Biochemist: Which surface of the target does this minibinder cover? The target is a metalloregulator ArsR/SmtB family transcription factor from an unclassified Paracoccus, and the binder has 89 residues.

Target sequence: MSGSEGIARFSLGALLFGRMSPAGLDIPTAQADPAARSAAIEEAANIFKTLGHEGRLLILCHLAQGERSVGELEGMLDARQSAVSQQLARLRIEGLVTARRDGKTIYYSLRDPRIGELLMCYARIFGNSQDRPA

Starting binder sequence: DDDDDEEKEEKKEELKEKAKDALEEIKEKYEEKLEKADDKDERYAVFFDGEEAMEDLAYKFIEEHGDELDPDDILDIAIDVFYGLIGAQ

Modelled complex:
């Protein structure tokens, strides 16, 4: 069960074990136990796989701005009810969102604060417009 | 120990089948409710209630059978059954 199977021995390994964050990046990989480090990387990889879907990413970006009804998300995705529910179910089972019922309306919000941090990073990198002037 | 591994794998498949059967019964219940839904809001409420019921069953099944199964397998089955309820394939 070696966590150092010779993969990424300089690029990824140096970044993951470096405590001095270039450009303020602080990666939580300081586990001395190889098994704990492998589990942490596996969890992060699963989160990135979940985020790697355009519809799910869009949903999460909207939820980062605040709680949304499922009807609002349907409009934002321009998708059928079943497609919206499919993406929300995946996000919910993965623990990234939570839902509450208010009468007939279902509201969704972010559950995992780590997703909020990732979305802030995404916004800084790709959304550097700050409501750009026309 | 090969025999033990085969028995454990066979048990896991048995539990997965039992979980799927129980989840399909929940799906049938909510399909009946879905047929009675008159608008989009009612449909979403049925979806939410159905998903919640399926999650509750899946987690009870995982808790009850502990080390005899892989929780991710059961949760994947639950979401697949839920996709059948909502017509997403």
């Amino acid at each position: 069960m070696s966590g150092s199977e010779g993969i990424a021995r300089f690029s990824l390994g140096a970044l993951l074990f470096g405590r001095m964050s270039p450009a303020g990046l602080d990666i939580p990989t300081a586990q001395a136990d190889p098994a704990a480090r492998s589990a942490a990387i596996e969890e992060a990889a699963n989160i990135f796989k979940t985020l790697g879907h355009e519809g799910r990413l869009l949903i999460l970006c909207h939820l980062a701005q605040g709680e949304r009804s499922v009807g609002e998300l349907e409009g934002m995705l321009d998708a059928r009810q079943s497609a919206v529910s499919q993406q929300l179910a995946r996000l919910r089972i993965e623990g990234l969102v939570t839902a509450r019922r208010d009468g007939k309306t279902i509201y969704y919000s972010l559950r995992d604060p780590r997703i909020g941090e990732l979305l802030m990073c995404y916004a800084r990198i790709f959304g550097n417009s700050q409501d750009r002037p026309a | 120990d090969d025999d033990d591994d085969e028995e454990k794998e066979e048990k896991k498949e048995e539990l997965k089948e039992k979980a799927k059967d129980a989840l399909e019964e929940i799906k049938e219940k909510y399909e009946e409710k879905l047929e009675k839904a008159d608008d989009k809001d009612e449909r979403y409420a049925v979806f939410f209630d159905g998903e919640e019921a399926m999650e509750d069953l899946a987690y009870k099944f995982i808790e009850e059978h502990g080390d005899e199964l892989d929780p991710d397998d059961i949760l994947d089955i639950a979401i697949d059954v839920f996709y059948g309820l909502i017509g997403a394939q």

Structural biologist: It covers a helical face, including target Val70, Glu74 and the stretch from Gln81 to Ile93, plus neighboring strands and a loop bearing Arg101, Lys104 and Ile106. The binder mainly uses its second and third helices. Every structure here is computed, and every verdict on binding is a prediction from a modelled interface, not a measurement.

Biochemist: Take the best design so far as the baseline. What does Arg43→Lys/Ile79→Ser do?

Structural biologist: It is predicted to diminish binding sharply. In the baseline, Arg43 on helix 2 hydrogen-bonds to target Gln81, and Ile79 on helix 3 rests against target Ala89 and Arg90. The candidate cannot be placed reliably, but serine plausibly sacrifices that nonpolar contact.

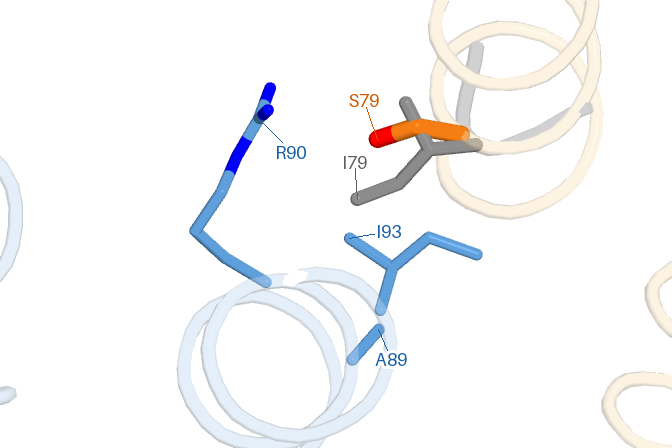
Ile79→Ser overlaid on the baseline pose, with the old side chain gray, the new one orange, and target Ala89, Arg90 and Ile93 blue. These views use one predicted model apiece and draw its polar contacts as dashes; the text follows the consensus of the predictions, so the two can differ.

Biochemist: And Glu35→Ser/Tyr44→Arg?

Structural biologist: That ranks far lower. Glu35, on helix 1, has no lasting target contact, while Tyr44 lies against target Val70 and Gln81 and hydrogen-bonds to Glu74. Without a dependable model of the new complex, neither mutation can be singled out.

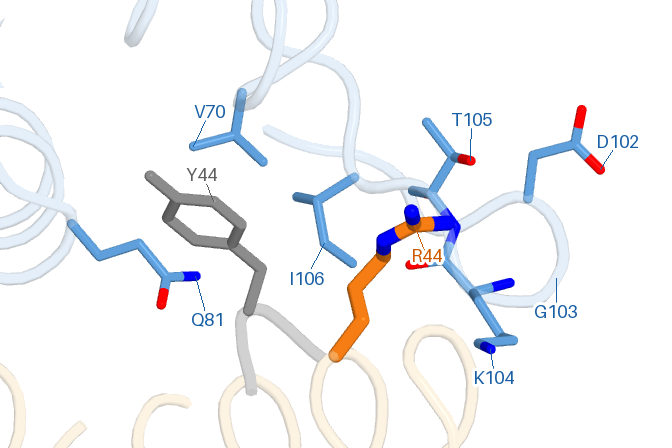
Tyr44→Arg overlaid on the baseline pose, near target Val70, Gln81 and Ile106.

Biochemist: What about Tyr44→Arg/Phe47→Leu?

Structural biologist: Predicted binding is essentially unchanged, so the baseline stays. Arg44 still meets target Val70 and Gln81 and forms a salt bridge with Glu74, while binder Lys40 loses its own. Leu47 only grazes target Ser85, where phenylalanine sat snugly. Gains and losses may cancel.

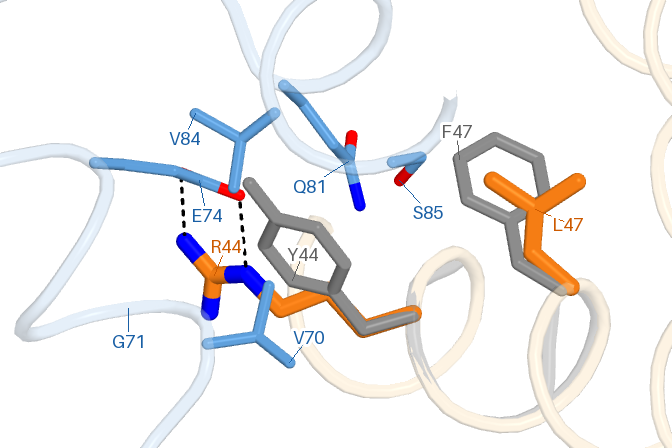
Tyr44→Arg/Phe47→Leu with target Val70, Glu74, Gln81 and Ser85.

Biochemist: How does Glu42→Asp/Pro71→Arg/Ile79→Phe fare?

Structural biologist: It ranks higher and becomes the baseline. Asp42 keeps the salt bridge to target Lys104, and Arg71 pairs with target Glu94, where proline had no steady partner. Phe79 retains target Ala89 and Arg90 and reaches Ile93. Both the broader nonpolar cover and the added charge pair could help.

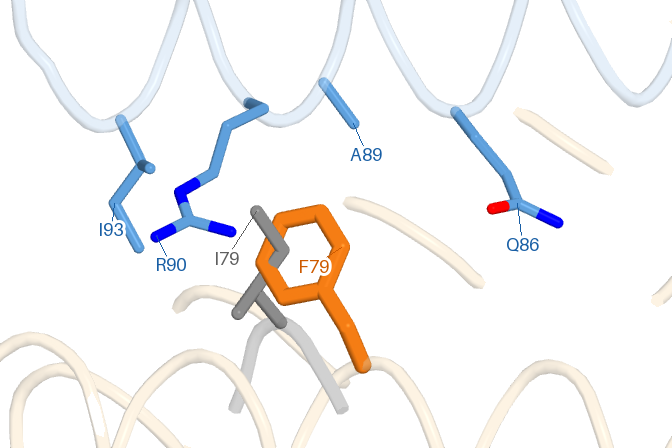
Ile79→Phe with target Ala89, Arg90 and Ile93.

Biochemist: And Tyr44→Glu/Phe48→Leu?

Structural biologist: This is expected to be a weaker binder. Glu44 keeps tyrosine's contact with target Val70 and hydrogen-bonds to Gln81, Ser85 and Tyr108. Leu48 retains phenylalanine's neighbors, target Arg92, Ala99 and Ile106. However, the binder shifts, and its Glu55 and Tyr59 leave target Ile93, which may outweigh the new bonds.

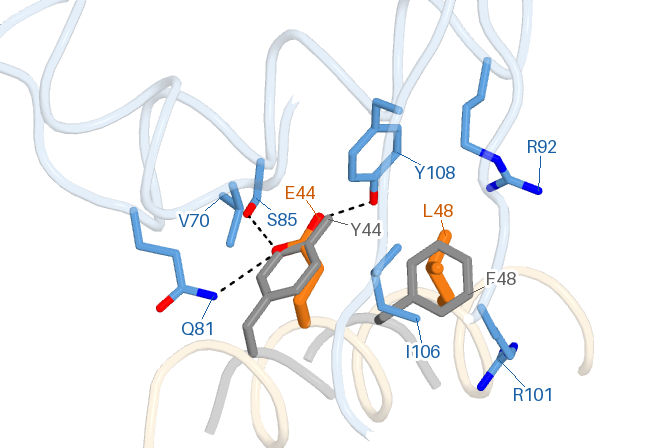
Tyr44→Glu/Phe48→Leu with target Val70, Ser85, Arg92, Ile106 and Tyr108.

Biochemist: What happens with Glu52→Asn/Glu55→Asp?

Structural biologist: It ranks much lower. Baseline Glu52 brushes target Arg92, while Glu55 forms a salt bridge with it and contacts Ile93. The new arrangement is uncertain, though aspartate may be too short despite keeping the charge.

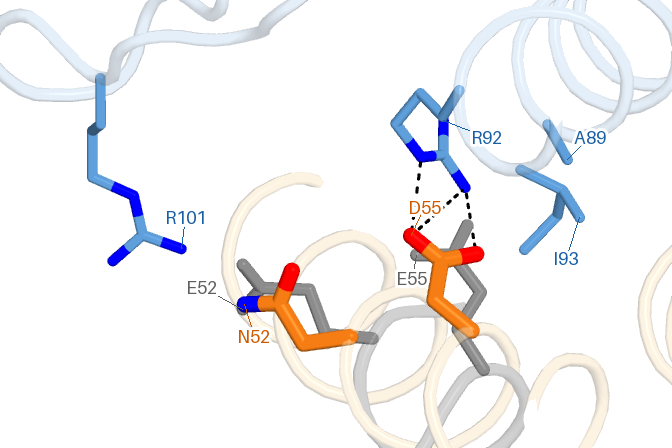
Glu52→Asn/Glu55→Asp with target Arg92, Ile93 and Arg101.

Biochemist: What about Tyr44→Arg/Phe47→Asn?

Structural biologist: The pair is predicted to boost binding and is carried forward. Arg44 preserves tyrosine's contacts with target Val70 and Gln81, adding Gly71 and a salt bridge to Glu74. Its long stem and positive tip seem suited to that patch. Asn47, like the phenylalanine it replaces, only skims the target, but their contributions aren't separated.

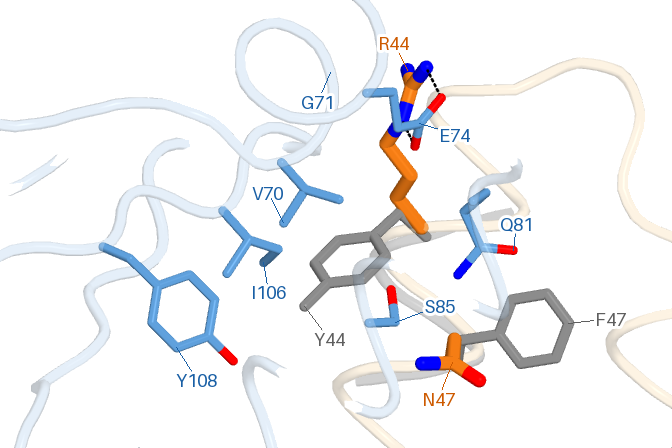
Tyr44→Arg/Phe47→Asn with target Val70, Gly71, Glu74, Gln81 and Ser85.

Biochemist: And Asp49→Gln/Asp76→Gly/Tyr83→Trp?

Structural biologist: Expect a far weaker binder. The aspartates pair with target Arg101 and Arg90, respectively, and Tyr83 hydrogen-bonds to the backbone of target Ser85. No trustworthy placement emerges, but both charges and the hydroxyl are gone, and glycine may loosen helix 3.

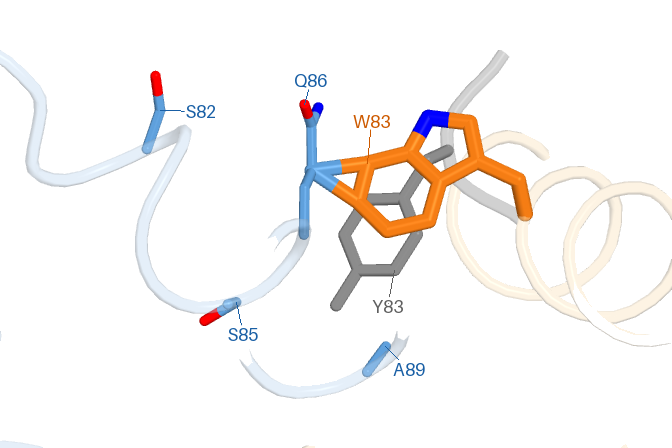
Tyr83→Trp with target Ser85, Gln86 and Ala89.

Biochemist: How about Ala37→Val/Ala45→Leu?

Structural biologist: This candidate ranks far lower. Loop position 37 has no stable target contact either way. Ala45 touches target Lys104, and leucine extends that to Arg101 and Ile106. Other contacts come and go without explaining the drop.

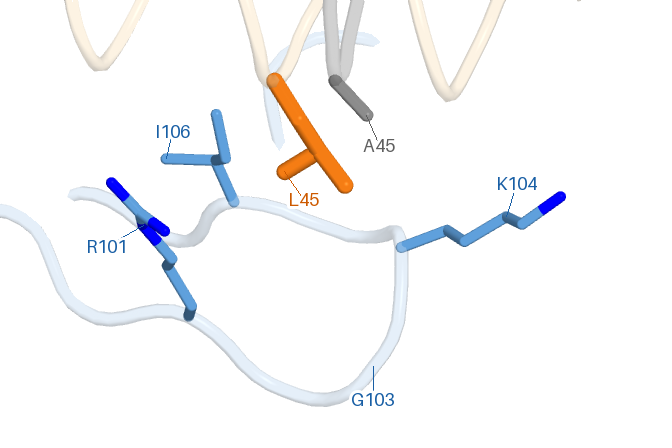
Ala45→Leu with target Arg101, Lys104 and Ile106.

Biochemist: What does Leu75→Ala/Phe79→Asn do?

Structural biologist: It is predicted to diminish binding greatly. Both original side chains cover target Ile93, and Phe79 also spans target Gln86, Ala89 and Arg90. The candidate's position is unresolved, but smaller or polar replacements probably leave this patch poorly covered.

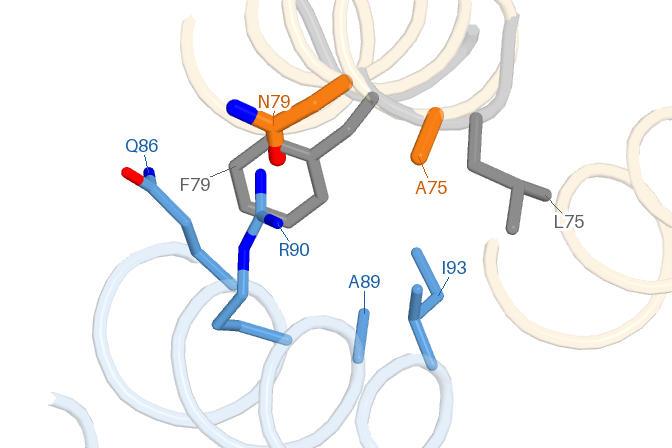
Leu75→Ala/Phe79→Asn overlaid on the baseline pose, near target Ala89, Arg90 and Ile93.

Biochemist: And Arg44→Tyr/Asp49→Ser?

Structural biologist: That ranks lower. Salt bridges from position 44 to target Glu74 and from 49 to target Arg101 both become hydrogen bonds. Binder Glu52 picks up the pairing with that arginine, apparently without making up for the lost attraction.

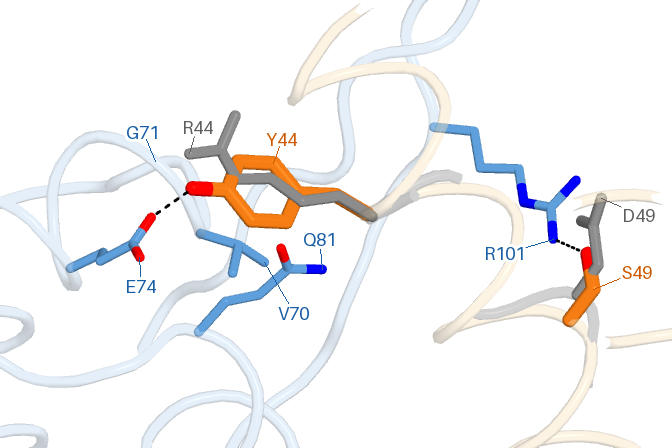
Arg44→Tyr/Asp49→Ser with target Val70, Glu74 and Arg101.

Biochemist: What about Asp49→Arg/Phe79→Trp?

Structural biologist: A much weaker binder is expected. Arg49 puts a positive charge beside target Arg101, replacing a salt bridge. Trp79 keeps target Ala89 and Ile93 but loses Gln86 and Arg90, and binder Asp76 loses its salt bridge too. Repulsion and excess bulk may both contribute.

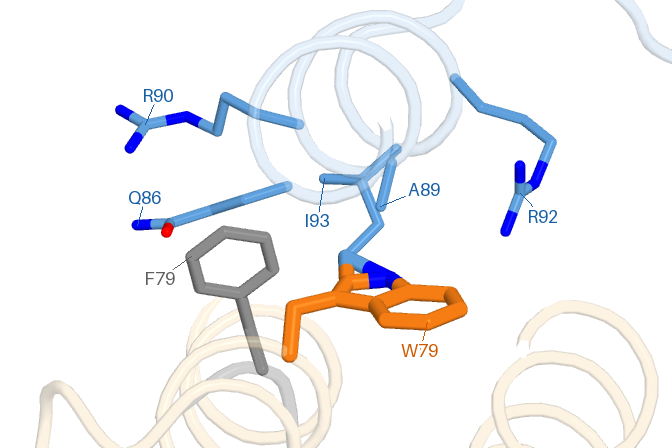
Phe79→Trp with target Gln86, Ala89, Arg90 and Ile93.

Biochemist: How does Arg44→Phe/Phe48→Val/Leu85→His compare?

Structural biologist: It ranks far below the baseline. There, Arg44 pairs with target Glu74, Phe48 lies on target Ala99 and Ile106, and Leu85 just reaches target Gln86. Losing the charge and shortening position 48 could matter, though the new complex is too uncertain to tell.

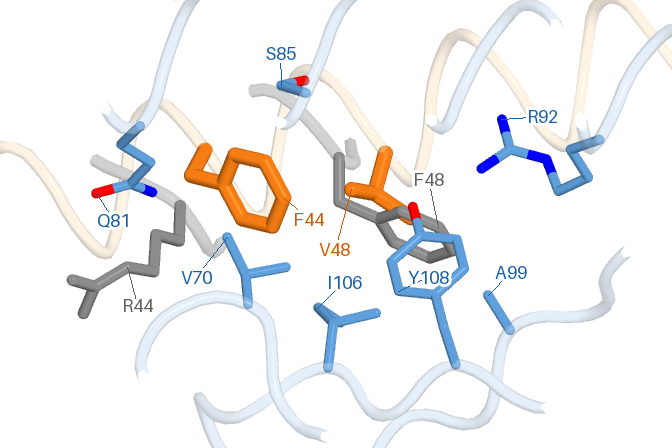
Arg44→Phe/Phe48→Val with target Val70, Gln81, Ala99 and Ile106.

Biochemist: And Phe48→Ile/Phe79→Ser?

Structural biologist: Predicted binding diminishes steeply. One ring covers target Ala99 and Ile106 on the strands, the other the target helix around Ala89 and Ile93. Removing both presumably strips two nonpolar anchors, although no reliable geometry is available.

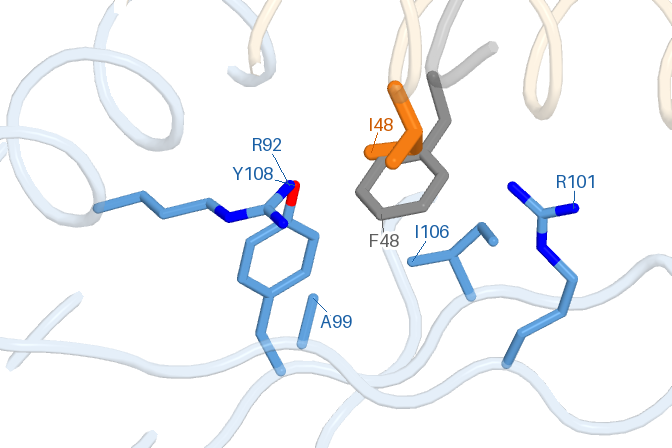
Phe48→Ile with target Arg92, Ala99 and Ile106.

Biochemist: What happens with Arg43→Asp/Ala45→Asp/Phe48→Lys?

Structural biologist: It is expected to bind far more weakly. Arg43 grazes target Gln81, Ala45 meets target Lys104, and Phe48 covers target Ala99 and Ile106. How the candidate would sit is unclear, but burying lysine against nonpolar residues is usually costly.

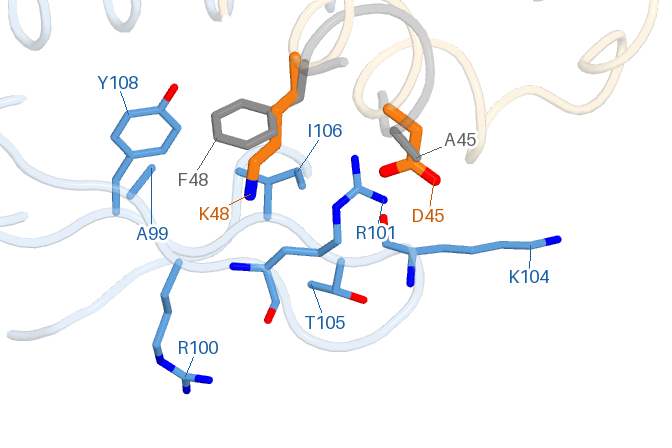
Ala45→Asp/Phe48→Lys overlaid on the baseline pose, near target Ala99, Arg101, Lys104 and Ile106.

Biochemist: And Asp76→Glu/Tyr83→Leu?

Structural biologist: This ranks lower. Glu76 keeps the salt bridge to target Arg90 but approaches the similarly charged Glu94. Leu83 still touches target Gln86, yet lacks tyrosine's hydrogen bond to the Ser85 backbone. Either change could be responsible.

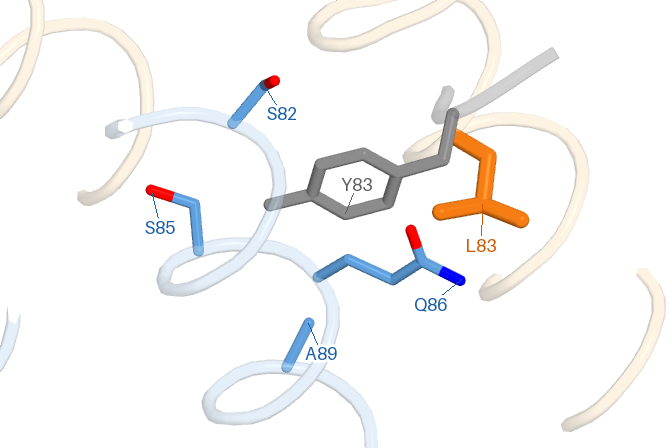
Tyr83→Leu with target Ser85, Gln86 and Ala89.

Biochemist: What about Asn47→Asp/Glu51→Arg/Tyr83→Arg?

Structural biologist: Together they are predicted to diminish binding. Asp47 turns a glancing contact with target Ser85 into a hydrogen bond, and Arg51 bonds to target Gln86. But Glu51's salt bridge to target Arg92 and Tyr83's bond to the target backbone disappear, and Arg83 makes little contact. The trade seems unfavorable.

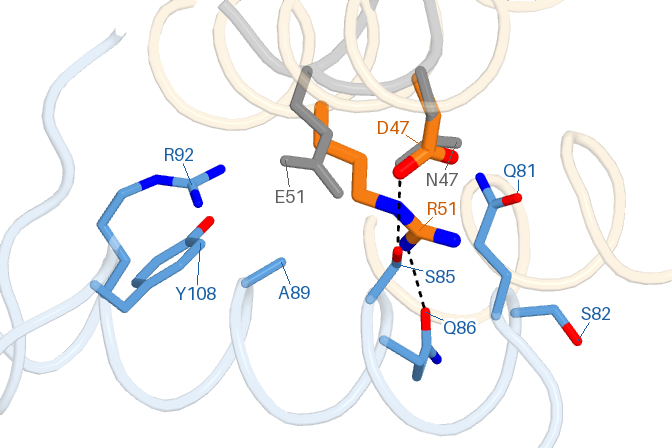
Asn47→Asp/Glu51→Arg with target Ser85, Gln86, Ala89 and Arg92.

Biochemist: How does Ala45→Val/Phe48→Val fare?

Structural biologist: It ranks much lower. Val45 adds target Ile106 to alanine's contact with Lys104, while Val48 keeps target Ile106 but loses Ala99. Valine probably cannot span the strands as the ring does.

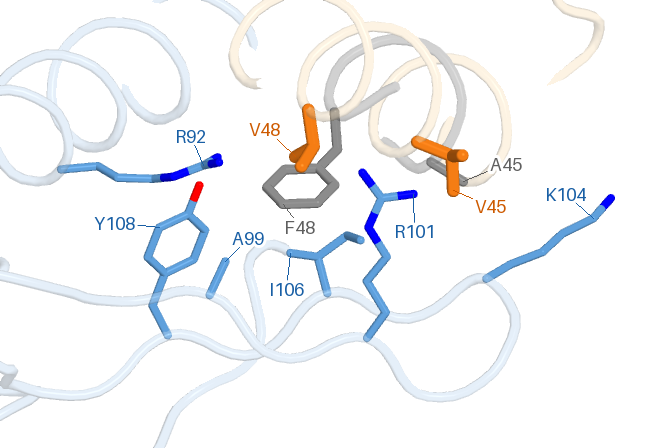
Ala45→Val/Phe48→Val with target Ala99, Lys104 and Ile106.

Biochemist: And Ala45→Leu/Asn47→Leu?

Structural biologist: That is expected to be a stronger binder, and it becomes the baseline. Leu45 reaches beyond target Lys104 to Arg101 and Ile106, while Leu47 settles against target Ser82 and Ser85, replacing asparagine's light touch. Leu45 ranks far lower when paired with Val37, so the accompanying mutation evidently matters.

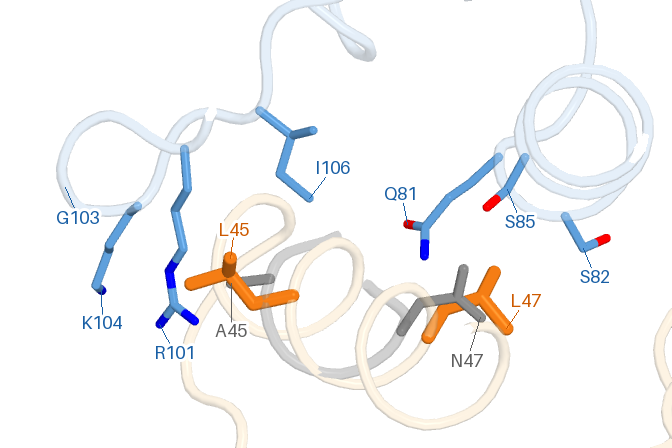
Ala45→Leu/Asn47→Leu with target Ser82, Ser85, Arg101, Lys104 and Ile106.

Biochemist: Which design is best overall?

Structural biologist: That one, which ranks far higher than the start and has a confidently predicted interface. It carries Glu42→Asp/Tyr44→Arg/Ala45→Leu/Phe47→Leu/Pro71→Arg/Ile79→Phe.

Final binder sequence: DDDDDEEKEEKKEELKEKAKDALEEIKEKYEEKLEKADDKDDRRLVLFDGEEAMEDLAYKFIEEHGDELDRDDILDIAFDVFYGLIGAQ

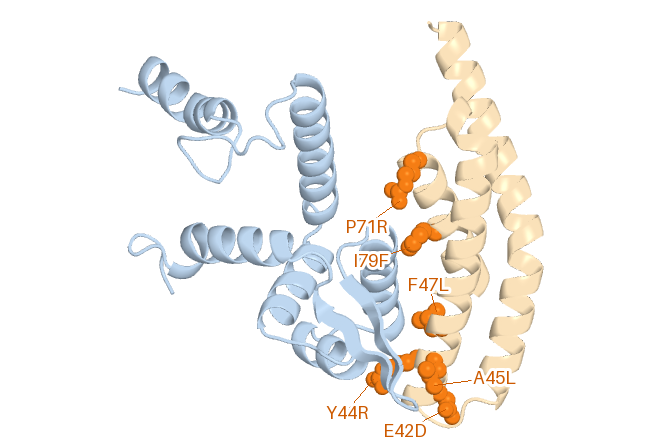
The final complex, with the target pale blue, the binder pale orange and side chains that differ from the start as orange spheres.

Biochemist: So what does this target want from a binder?

Structural biologist: The predictions favor two nonpolar anchors: Phe48 over target Ala99 and Ile106, and Phe79 over target Ala89 and Ile93, supported by binder Leu75. Leucines at 45 and 47 work as a pair, and Tyr83 suits target Gln86.

Around these, they favor complementary charges. Binder Arg44 and Arg71 face target Glu74 and Glu94, while binder Asp42, Glu55 and Asp76 face target Lys104, Arg92 and Arg90, respectively.

Because the mutations come in groups, each preference is an inference. Still, the predictions argue against smaller or charged residues at binder position 48, small polar residues or tryptophan at 79, shortening Glu55, replacing Asp49 or Tyr83, and placing positive charge beside the target's arginines.